# Antibody Fv design against a Giardia Sm domain-containing protein

The target is an Sm domain-containing protein from Giardia intestinalis.

Target sequence: MLQKEHLSSLIGSRVELIFTTGDKLMGTIEATDEYENILLTDVSVDNESFDRVLLSATKVTCYKVF

Starting Fv, numbered sequentially along each chain: VH: EVQLVQSGAEVKKPGESLRISCKGSGYKFKIYTIEWVRQMPGKGLEWMGDINLLADLITYSPSFQGHVTISADKSISTAYLQWSSLKASDTAMYYCARNLMIADSRDTYWGQGTLVTVSS VL: DIVMTQTPLSLPVTPGEPASISCKSSQSLLNDDLGLEFLTWYLQKPGQSPQLLIYWASNRASGVPDRFSGSGSGTDFTLKISRVEAEDVGVYYCQNTRPGSHTFGQGTKLEIK

Structure prediction before any mutation:
Amino acid sequence: MLQKEHLSSLIGSRVELIFTTGDKLMGTIEATDEYENILLTDVSVDNESFDRVLLSATKVTCYKVF
Amino acid sequence: EVQLVQSGAEVKKPGESLRISCKGSGYKFKIYTIEWVRQMPGKGLEWMGDINLLADLITYSPSFQGHVTISADKSISTAYLQWSSLKASDTAMYYCARNLMIADSRDTYWGQGTLVTVSS
Amino acid sequence: DIVMTQTPLSLPVTPGEPASISCKSSQSLLNDDLGLEFLTWYLQKPGQSPQLLIYWASNRASGVPDRFSGSGSGTDFTLKISRVEAEDVGVYYCQNTRPGSHTFGQGTKLEIK
């Protein structure tokens, strides 16, 4: 499984991240680091919107690319 | 109105257990992070750790790892800080805060603090 | 283990005058990959919970007057108050907010003299 490398290859892409909790977050990947931190822009989660979000991808089970 | 309301002050003896709470309201609790901060009497702020509720991820300061337990119950929008065996050196004010890593929110919300006094 | 050092620890100021607080970290707070400086400033007014002033080194939090500004990069950061008002009294803290390590400075007590 190369989830970390897959996410870094998606910088600039609009994605939907699905967490182990079942929760979903949509955003545009602006940057990633080697420790699985992701900076996203234009974020939507649970019908709330944010300009930028920094989160950990260690609990992401899958993603969709748009 | 975003609010974080903490449980009331506690007076305990060394060796006793304790769980204090931080209840969030006025926002979607499960998509944020709650952090815990200690302030010993007359001293500065110390970060203890946090819980990212979206990811179910708990992070502890090395100084507090193994000494406290951070947890939450999303169904009642409440985060917890817990000791299995209190020491006199645990006497302090304890704050919860909603994490501000989201640049767009530009808001900070802190609980009112819970004073814990541990003495024989 | 990142040590945060604030200077001065006590800062008496005349109302209307500027104030400046230095915060130095033992390691860089710049994350090159993310393009972020993980430095945060708080104010704790007497008898109150802390409140956010500045995040990511230079961004003002909601409701923070524009007389407060943050600057700096890497290991050296500064909080400036262009004109101190009576309501600005309290203890100012810088905090390293790098993921996994969130250490505070010792605090700077700002007082009206």
């Amino acid at each position: 499984m190369l989830q970390k490398e897959h996410l870094s290859s998606l910088i600039g892409s609009r994605v939907e991240l699905i967490f182990t909790t079942g929760d979903k977050l949509m955003g545009t990947i602006e940057a990633t680091d080697e420790y699985e931190n992701i900076l996203l822009t234009d974020v939507s989660v649970d019908n709330e919107s944010f300009d930028r979000v920094l989160l950990s991808a260690t609990k992401v089970t899958c993603y969709k690319v748009f | 109105e975003v609010q974080l309301v903490q449980s009331g002050a506690e007076v305990k003896k060394p060796g006793e257990s304790l769980r204090i709470s931080c209840k969030g309201s006025g926002y979607k609790f499960k998509i944020y992070t709650i952090e815990w901060v200690r302030q010993m009497p007359g001293k500065g702020l110390e970060w203890m750790g946090d819980i990212n509720l979206l990811a179910d991820l708990i992070t502890y300061s090395p100084s507090f790892q193994g000494h406290v337990t951070i947890s939450a119950d999303k169904s009642i929008s409440t985060a917890y800080l817990q000791w299995s065996s209190l020491k006199a050196s645990d006497t302090a004010m304890y704050y919860c805060a909603r994490n501000l890593m989201i640049a767009d929110s530009r808001d900070t919300y802190w609980g009112q603090g819970t004073l814990v006094t541990v003495s024989s | 283990d990142i040590v945060m050092t604030q200077t001065p620890l006590s800062l008496p100021v005349t109302p209307g005058e500027p104030a400046s607080i230095s915060c130095k970290s033992s390691q860089s707070l710049l994350n090159d990959d993310l393009g972020l400086e993980f430095l945060t400033w708080y104010l704790q007014k007497p008898g109150q919970s802390p409140q956010l002033l500045i995040y990511w080194a230079s961004n003002r939090a909601s409701g923070v007057p524009d007389r407060f500004s943050g600057s700096g990069s890497g290991t050296d950061f500064t909080l400036k108050i262009s004109r101190v008002e009576a309501e600005d009294v309290g203890v100012y803290y810088c905090q390293n907010t790098r993921p996994g390590s969130h250490t505070f400075g010792q605090g700077t007590k700002l007082e009206i003299k």

All structures and binding outcomes here are computed predictions, not assay measurements.

## Trial 1

VH takes L to F at position 53 and L to A at position 54 (CDR-H2), and VL takes L to D at position 34 and F to R at position 38 (CDR-L1). VH L53 has no stable contact, while VH L54 touches target F19, T21 and D23. VL L34 lies along target A31, T32 and D33, and VL F38 meets target L54.

In silico, affinity falls sharply, so the starting design remains the current lead. The variant cannot be placed reliably on the target, plausibly because three hydrophobic contact residues are trimmed or made charged at once.

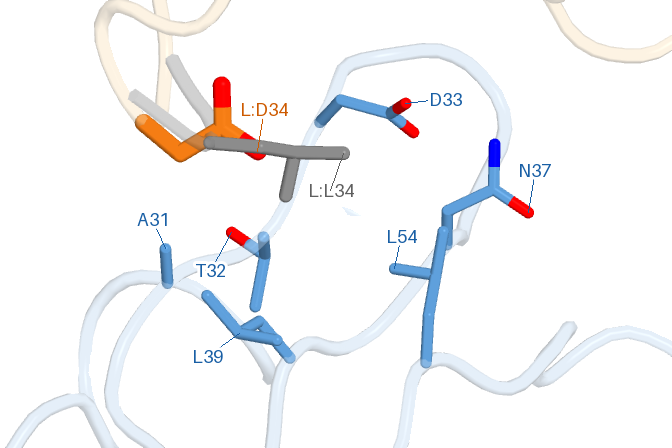
VL L to D at position 34, with the old side chain gray, the new one orange and target residues, including A31, T32 and D33, blue. Only one of the repeated predictions is pictured each time, with dashes for its possible hydrogen bonds; the discussion ignores those that don't recur across predictions.

## Trial 2

VH takes K to R at position 30, I to F at position 31 and Y to H at position 32 (CDR-H1), plus I to L at position 102 (CDR-H3). VH K30 forms a salt bridge with target D23, and the other three all touch target F50.

The model says the interface holds about as well as before, and the lead is unchanged. VH R30 keeps the bridge, F31 meets target D23, L25 and V45, and VH L102 meets target V53 and L55. New hydrophobic contacts may offset the loss of packing against target F50 and of hydrogen bonds to T21 and D46.

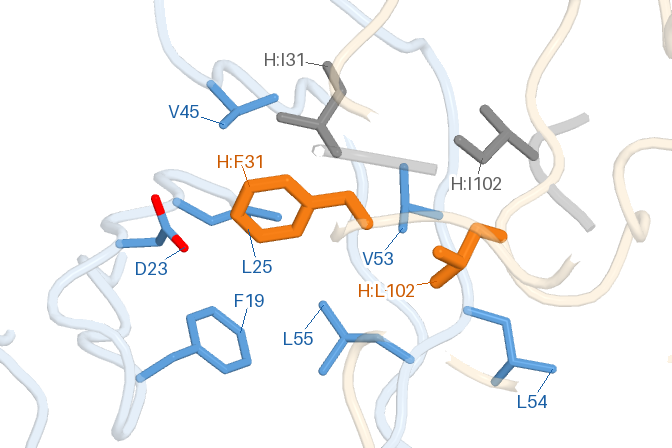
VH I to F at position 31 and I to L at position 102, with target L25, V45, V53 and L55.

## Trial 3

The substitutions are K to M at position 28 of VH (CDR-H1) and D to Y at position 33 of VL (CDR-L1). VH K28 touches target E48 and holds target D46 by a salt bridge and a hydrogen bond to its backbone. VL D33 rests against target D33.

Should both be made, recognition is predicted to deteriorate, so neither is kept. VH M28 lies against target V45, D46 and E48, and VL Y33 adds target E34. This packing probably cannot replace lysine's polar bonds to an acidic loop.

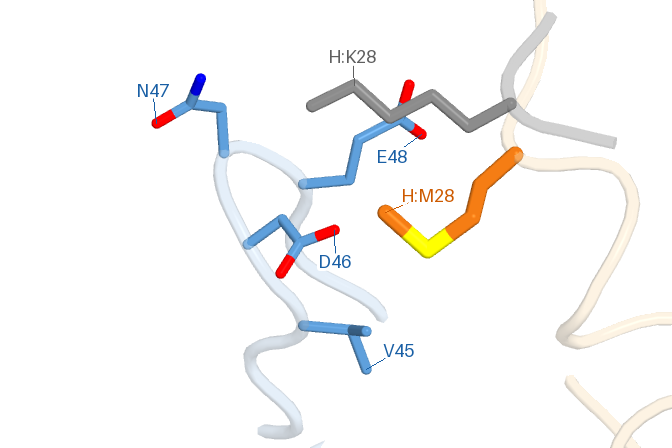
VH K to M at position 28, with target V45, D46 and E48.

## Trial 4

VH takes A to E at position 55 (CDR-H2), and VL takes L to F at position 34. The alanine touches target F19 and K59, and the leucine target A31, T32 and D33.

From what the model says, the pair likely has little effect on binding, and the lead stands. VH E55 adds a hydrogen bond to the target S56 backbone, and VL F34 extends to target N37, L39 and L54. VL L36 loses target L39, so some packing may simply change hands.

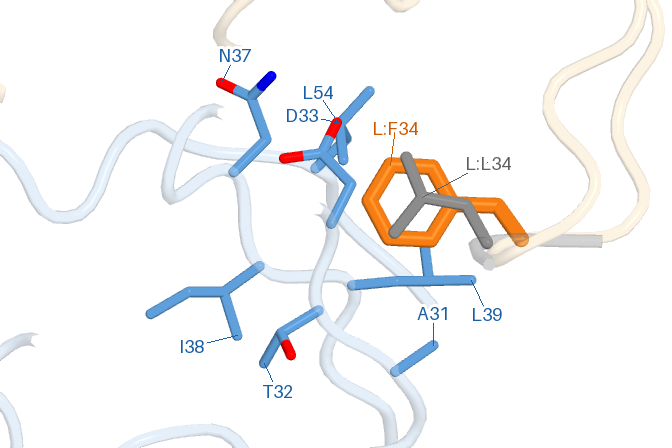
VL L to F at position 34, with target A31, N37, L39 and L54.

## Trial 5

VH takes Y to F at position 32. VL takes D to E at position 33, F to K at position 38 and W to R at position 56 (CDR-L2). The old residues touch target F50, D33, L54 and R52, respectively.

Computed affinity drops far below that of the current lead, and the set is dropped. No reliable binding mode emerges. Lysine beside target L54 and arginine beside target R52 are both plausible mismatches.

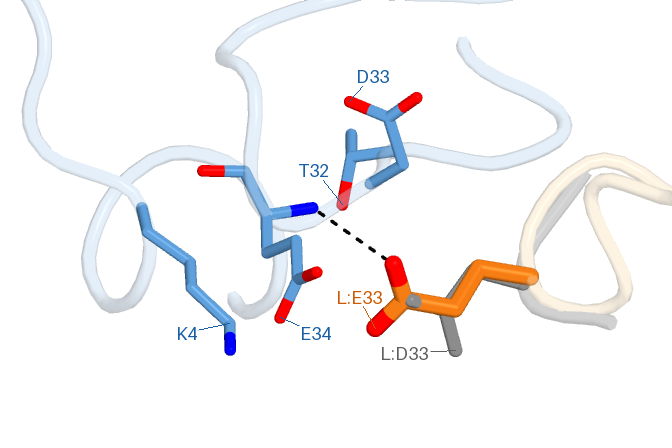
VL D to E at position 33, with target T32, D33 and E34.

## Trial 6

VH takes L to F at position 54 and D to I at position 104 (CDR-H3), and VL takes L to N at position 34 and W to Y at position 56. In that order, the old residues sit by target F19 and D23, the like-charged D51, A31 through D33, and R52.

The model says these substitutions weaken the interface, so they are not kept. VH F54 reaches target L25 and V45 but loses its backbone hydrogen bond to T21, and VH I104 finds no stable partner. VL N34 shifts to target L39, and VL Y56 leaves target R52. These losses may outweigh any relief of charge repulsion.

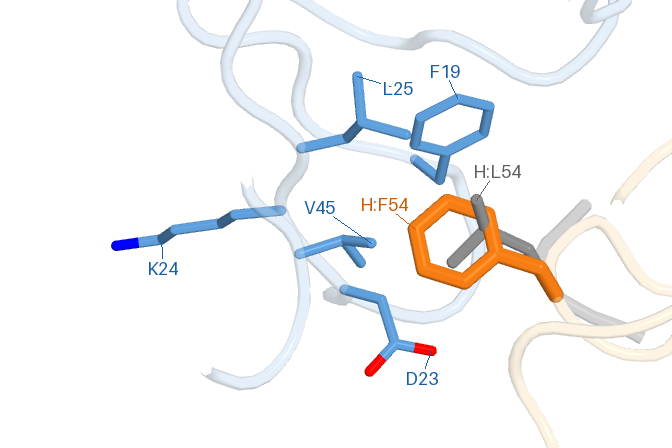
VH L to F at position 54, with target F19, D23, L25 and V45.

## Trial 7

VH takes K to E at position 28, K to R at position 30, I to P at position 31 and D to S at position 104. The lysines pair with target D46 and D23, the isoleucine covers target V45, E48 and F50, and the aspartate lies near target D51.

With these changes, recognition is expected to deteriorate, and the lead stays. VH R30 bridges both target D23 and D46, but VH E28 puts a negative charge by target D46, and VH P31 retains only target V45. Repulsion and reduced packing are the likely costs.

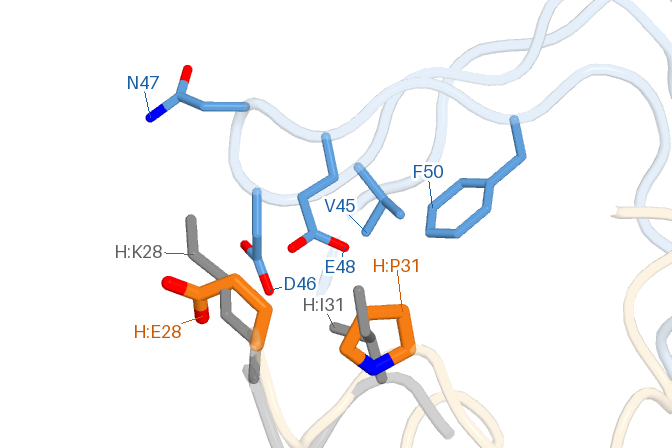
VH K to E at position 28 and I to P at position 31, with target V45, D46, E48 and F50.

## Trial 8

VH takes A to F at position 55 and L to M at position 57 (CDR-H2), both near target K59. VL takes D to N at position 33 and L to R at position 36 (CDR-L1), where the old residues touch target D33 and L39.

By the model's account, the set likely diminishes binding, and it is discarded. VH F55 adds target L55, and VL N33 hydrogen-bonds to target E34. VL R36, however, trades a hydrophobic contact for a place near target R52, where repulsion may outweigh those gains.

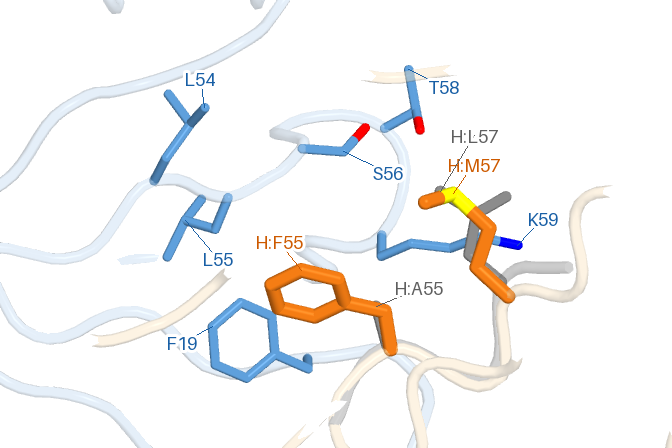
VH A to F at position 55 and L to M at position 57, with target F19, L55 and K59.

## Trial 9

VH takes K to R at position 30 and A to S at position 55. The lysine pairs with target D23, and the alanine touches target F19 and K59.

In silico, affinity improves, and this variant becomes the current lead. Both new residues keep the same partners, while VH L54 gains target L25 and VH L57 settles against target K59. These conservative changes may seat CDR-H2 more closely, though neither can be credited alone.

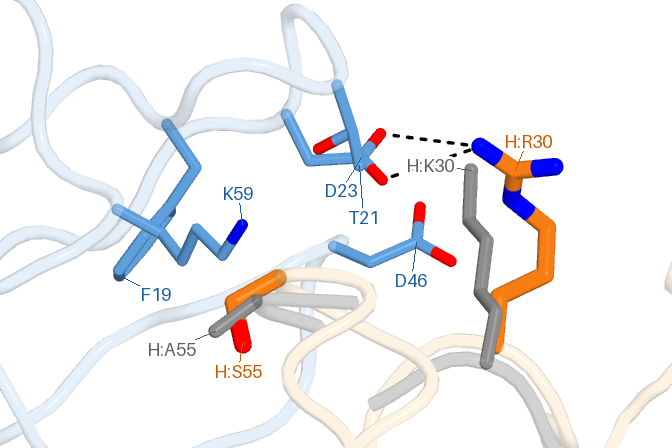
VH A to S at position 55 and K to R at position 30, with target F19, D23 and K59.

## Trial 10

VH takes I to R at position 31 and M to W at position 101 (CDR-H3). The isoleucine covers target V45, E48 and F50, while the methionine only grazes target L25 and V53 through L55.

The model says the pair greatly weakens the interface, so the lead holds. VH R31 bridges to target D46 but leaves F50, and VH K28 loses its hydrogen bond and packing. Arginine may crowd the lysine off this loop, while VH W101 adds bulk without firm contact.

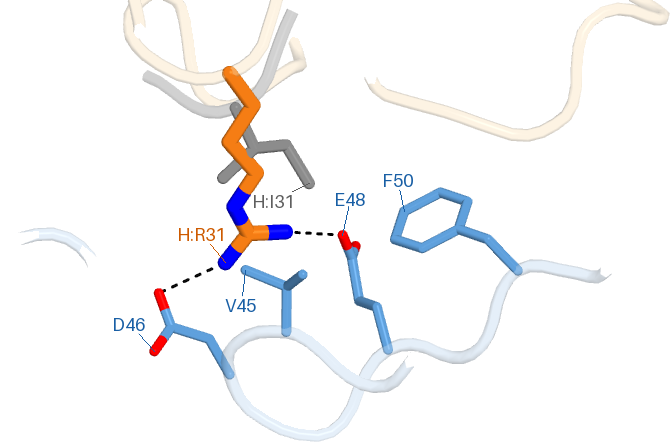
VH I to R at position 31, with target V45, D46, E48 and F50.

## Trial 11

VH takes S to D at position 55 and D to P at position 56, where the old residues touch target F19, K59 and T21. VL takes L to I at position 34, beside target A31 through D33, and P to A at position 99 (CDR-L3), against target N37.

Should these be made, predicted recognition deteriorates severely, and none is kept. VL I34 reaches target L39 and L54, but the four positions give up contacts with target F19, T21, D33 and N37. The damage is probably cumulative, and proline may also strain CDR-H2.

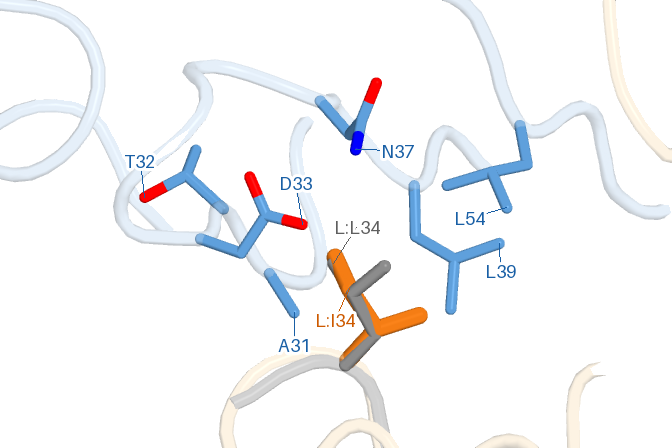
VL L to I at position 34, with target A31, T32, L39 and L54.

## Trial 12

VH takes I to W at position 31, Y to I at position 32, S to M at position 55 and I to Y at position 102. The first two old residues share target F50, the serine meets target F19 and K59, and the last touches target V53.

From what the model says, binding likely diminishes greatly, so the lead is retained. VH W31 and Y102 form hydrogen bonds with target D46 and L54, but VH positions 31 and 32 leave target F50, and VH L54 loses target L25 and V45. The bulkier side chains may prevent a close fit.

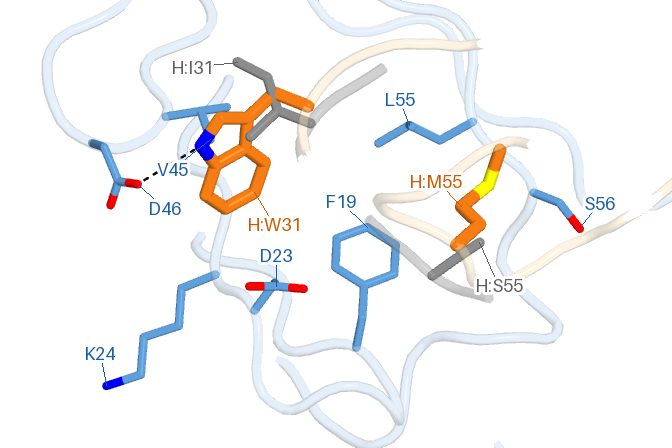
VH I to W at position 31 and S to M at position 55, with target F19, D23, V45 and D46.

## Trial 13

The substitutions are L to Y at position 57 of VH and D to N at position 33 of VL. The old residues rest on target K59 and D33, respectively.

Computed affinity declines steeply, and both are dropped. Each new residue keeps its partner, though VH L54 loses target L25 and V45. CDR-H2 may be nudged out of place, but the contacts do not explain so large a fall.

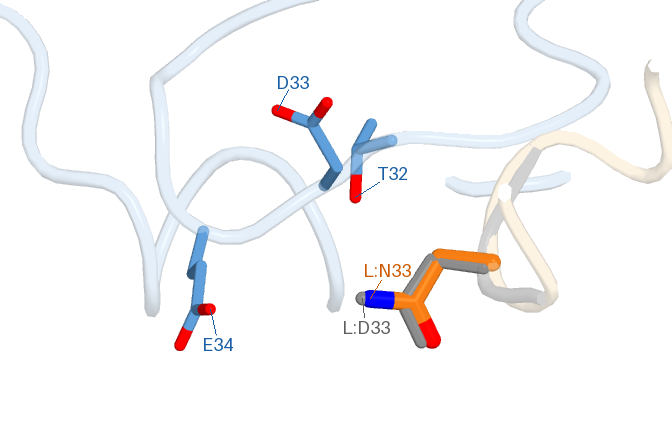
VL D to N at position 33, with target T32, D33 and E34.

## Trial 14

VH takes L to N at position 54, S to P at position 55 and D to K at position 56, a stretch covering target F19, T21, D23, L25, V45 and K59. VL takes L to T at position 36, which touches target L39.

The model says the interface is much weaker, and the lead is unchanged. No dependable complex is predicted. Plausibly, asparagine suits the hydrophobic patch poorly and proline distorts the loop.

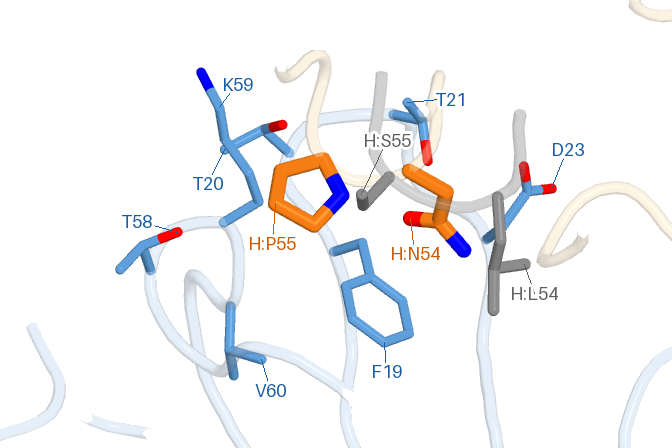
VH L to N at position 54 and S to P at position 55, overlaid on the earlier design's pose, with target F19, T21, D23 and K59.

## Trial 15

VH takes K to R at position 28 and L to V at position 54. The lysine holds target D46 and E48, and the leucine contacts target F19, T21, D23, L25 and V45.

With both made, recognition is expected to deteriorate sharply, so neither is carried forward. The Fv shifts: VH R28 only brushes target D46 and N47, VH V54 moves to target K59, and VH I31 leaves its patch for target F19. Side-chain shape seems to matter even when charge and hydrophobicity are conserved.

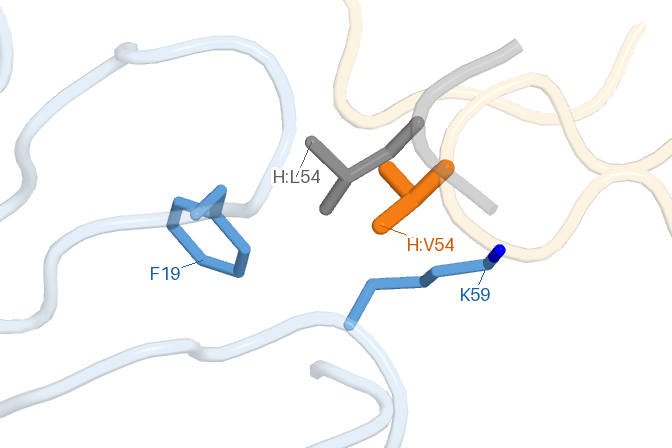
VH L to V at position 54, with the old binder overlaid on the new pose beside target F19 and K59.

## Trial 16

In CDR-H3, VH takes N to G at position 99, I to G at position 102, A to G at position 103 and D to K at position 104. The asparagine has no stable contact, the isoleucine touches target V53, the alanine touches target R52 and V53, and the aspartate lies near target D51.

From what the model says, the set likely enhances binding, and the variant becomes the current lead. The VH G103 backbone hydrogen-bonds to target D51, and the unchanged VH R106 gains a salt bridge to it. VH G102 and K104 make only glancing contact. Glycines may let the loop rearrange while removing the aspartate eases repulsion, although its removal does not rescue trials 6 or 7.

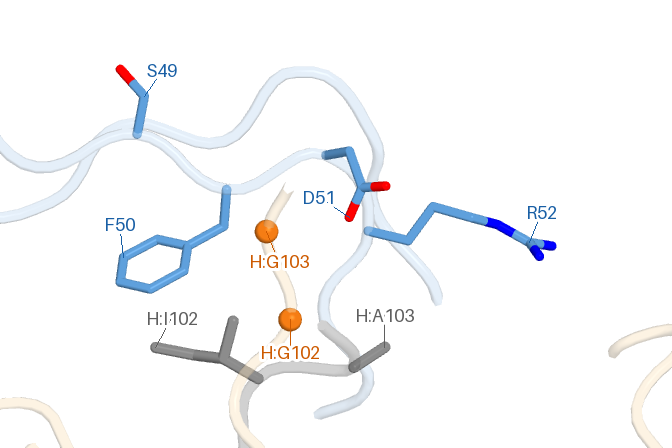
VH A to G at position 103 and I to G at position 102, with the old binder overlaid on the new pose beside target F50, D51 and R52.

## Final design and what the target favors

The best design combines the substitutions of trials 9 and 16 and is predicted to bind far better than the start, with a confidently modelled interface.

Final sequence: VH: EVQLVQSGAEVKKPGESLRISCKGSGYKFRIYTIEWVRQMPGKGLEWMGDINLLSDLITYSPSFQGHVTISADKSISTAYLQWSSLKASDTAMYYCARGLMGGKSRDTYWGQGTLVTVSS VL: DIVMTQTPLSLPVTPGEPASISCKSSQSLLNDDLGLEFLTWYLQKPGQSPQLLIYWASNRASGVPDRFSGSGSGTDFTLKISRVEAEDVGVYYCQNTRPGSHTFGQGTKLEIK

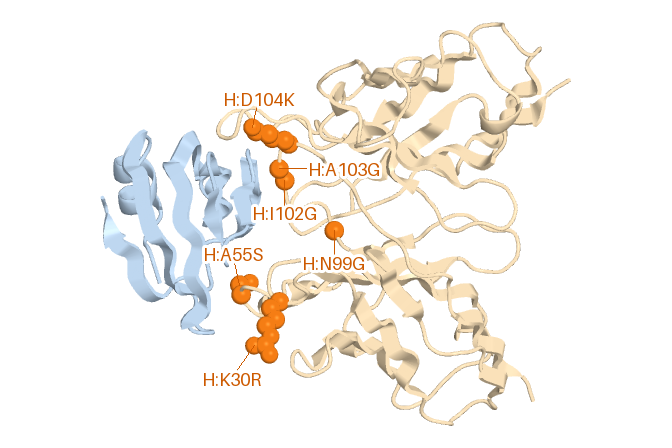
The final complex, with the target pale blue, the binder pale orange and side chains that differ from the start as orange spheres.

Every trial changes several residues, so preferences at single positions are inferences. The predictions favor hydrophobic cover for the target's strands: VH L54 on target F19, L25 and V45, VH I31, Y32 and M101 around target F50, and VL L36 and F38 on target L39 and L54. Leucine or phenylalanine appears acceptable at VL position 34.

They also favor positive partners for the target's acidic loops, with VH K28 at target D46 and VH R106, on a glycine-rich CDR-H3, at target D51. A small serine at VH position 55 does well together with VH R30, although that arginine's salt bridge is not among the final contacts.

The predictions argue against replacing VH K28, VH L54 or VL D33, putting proline in CDR-H2, or placing positive charge at VL positions 36, 38 and 56, near target R52 and L54.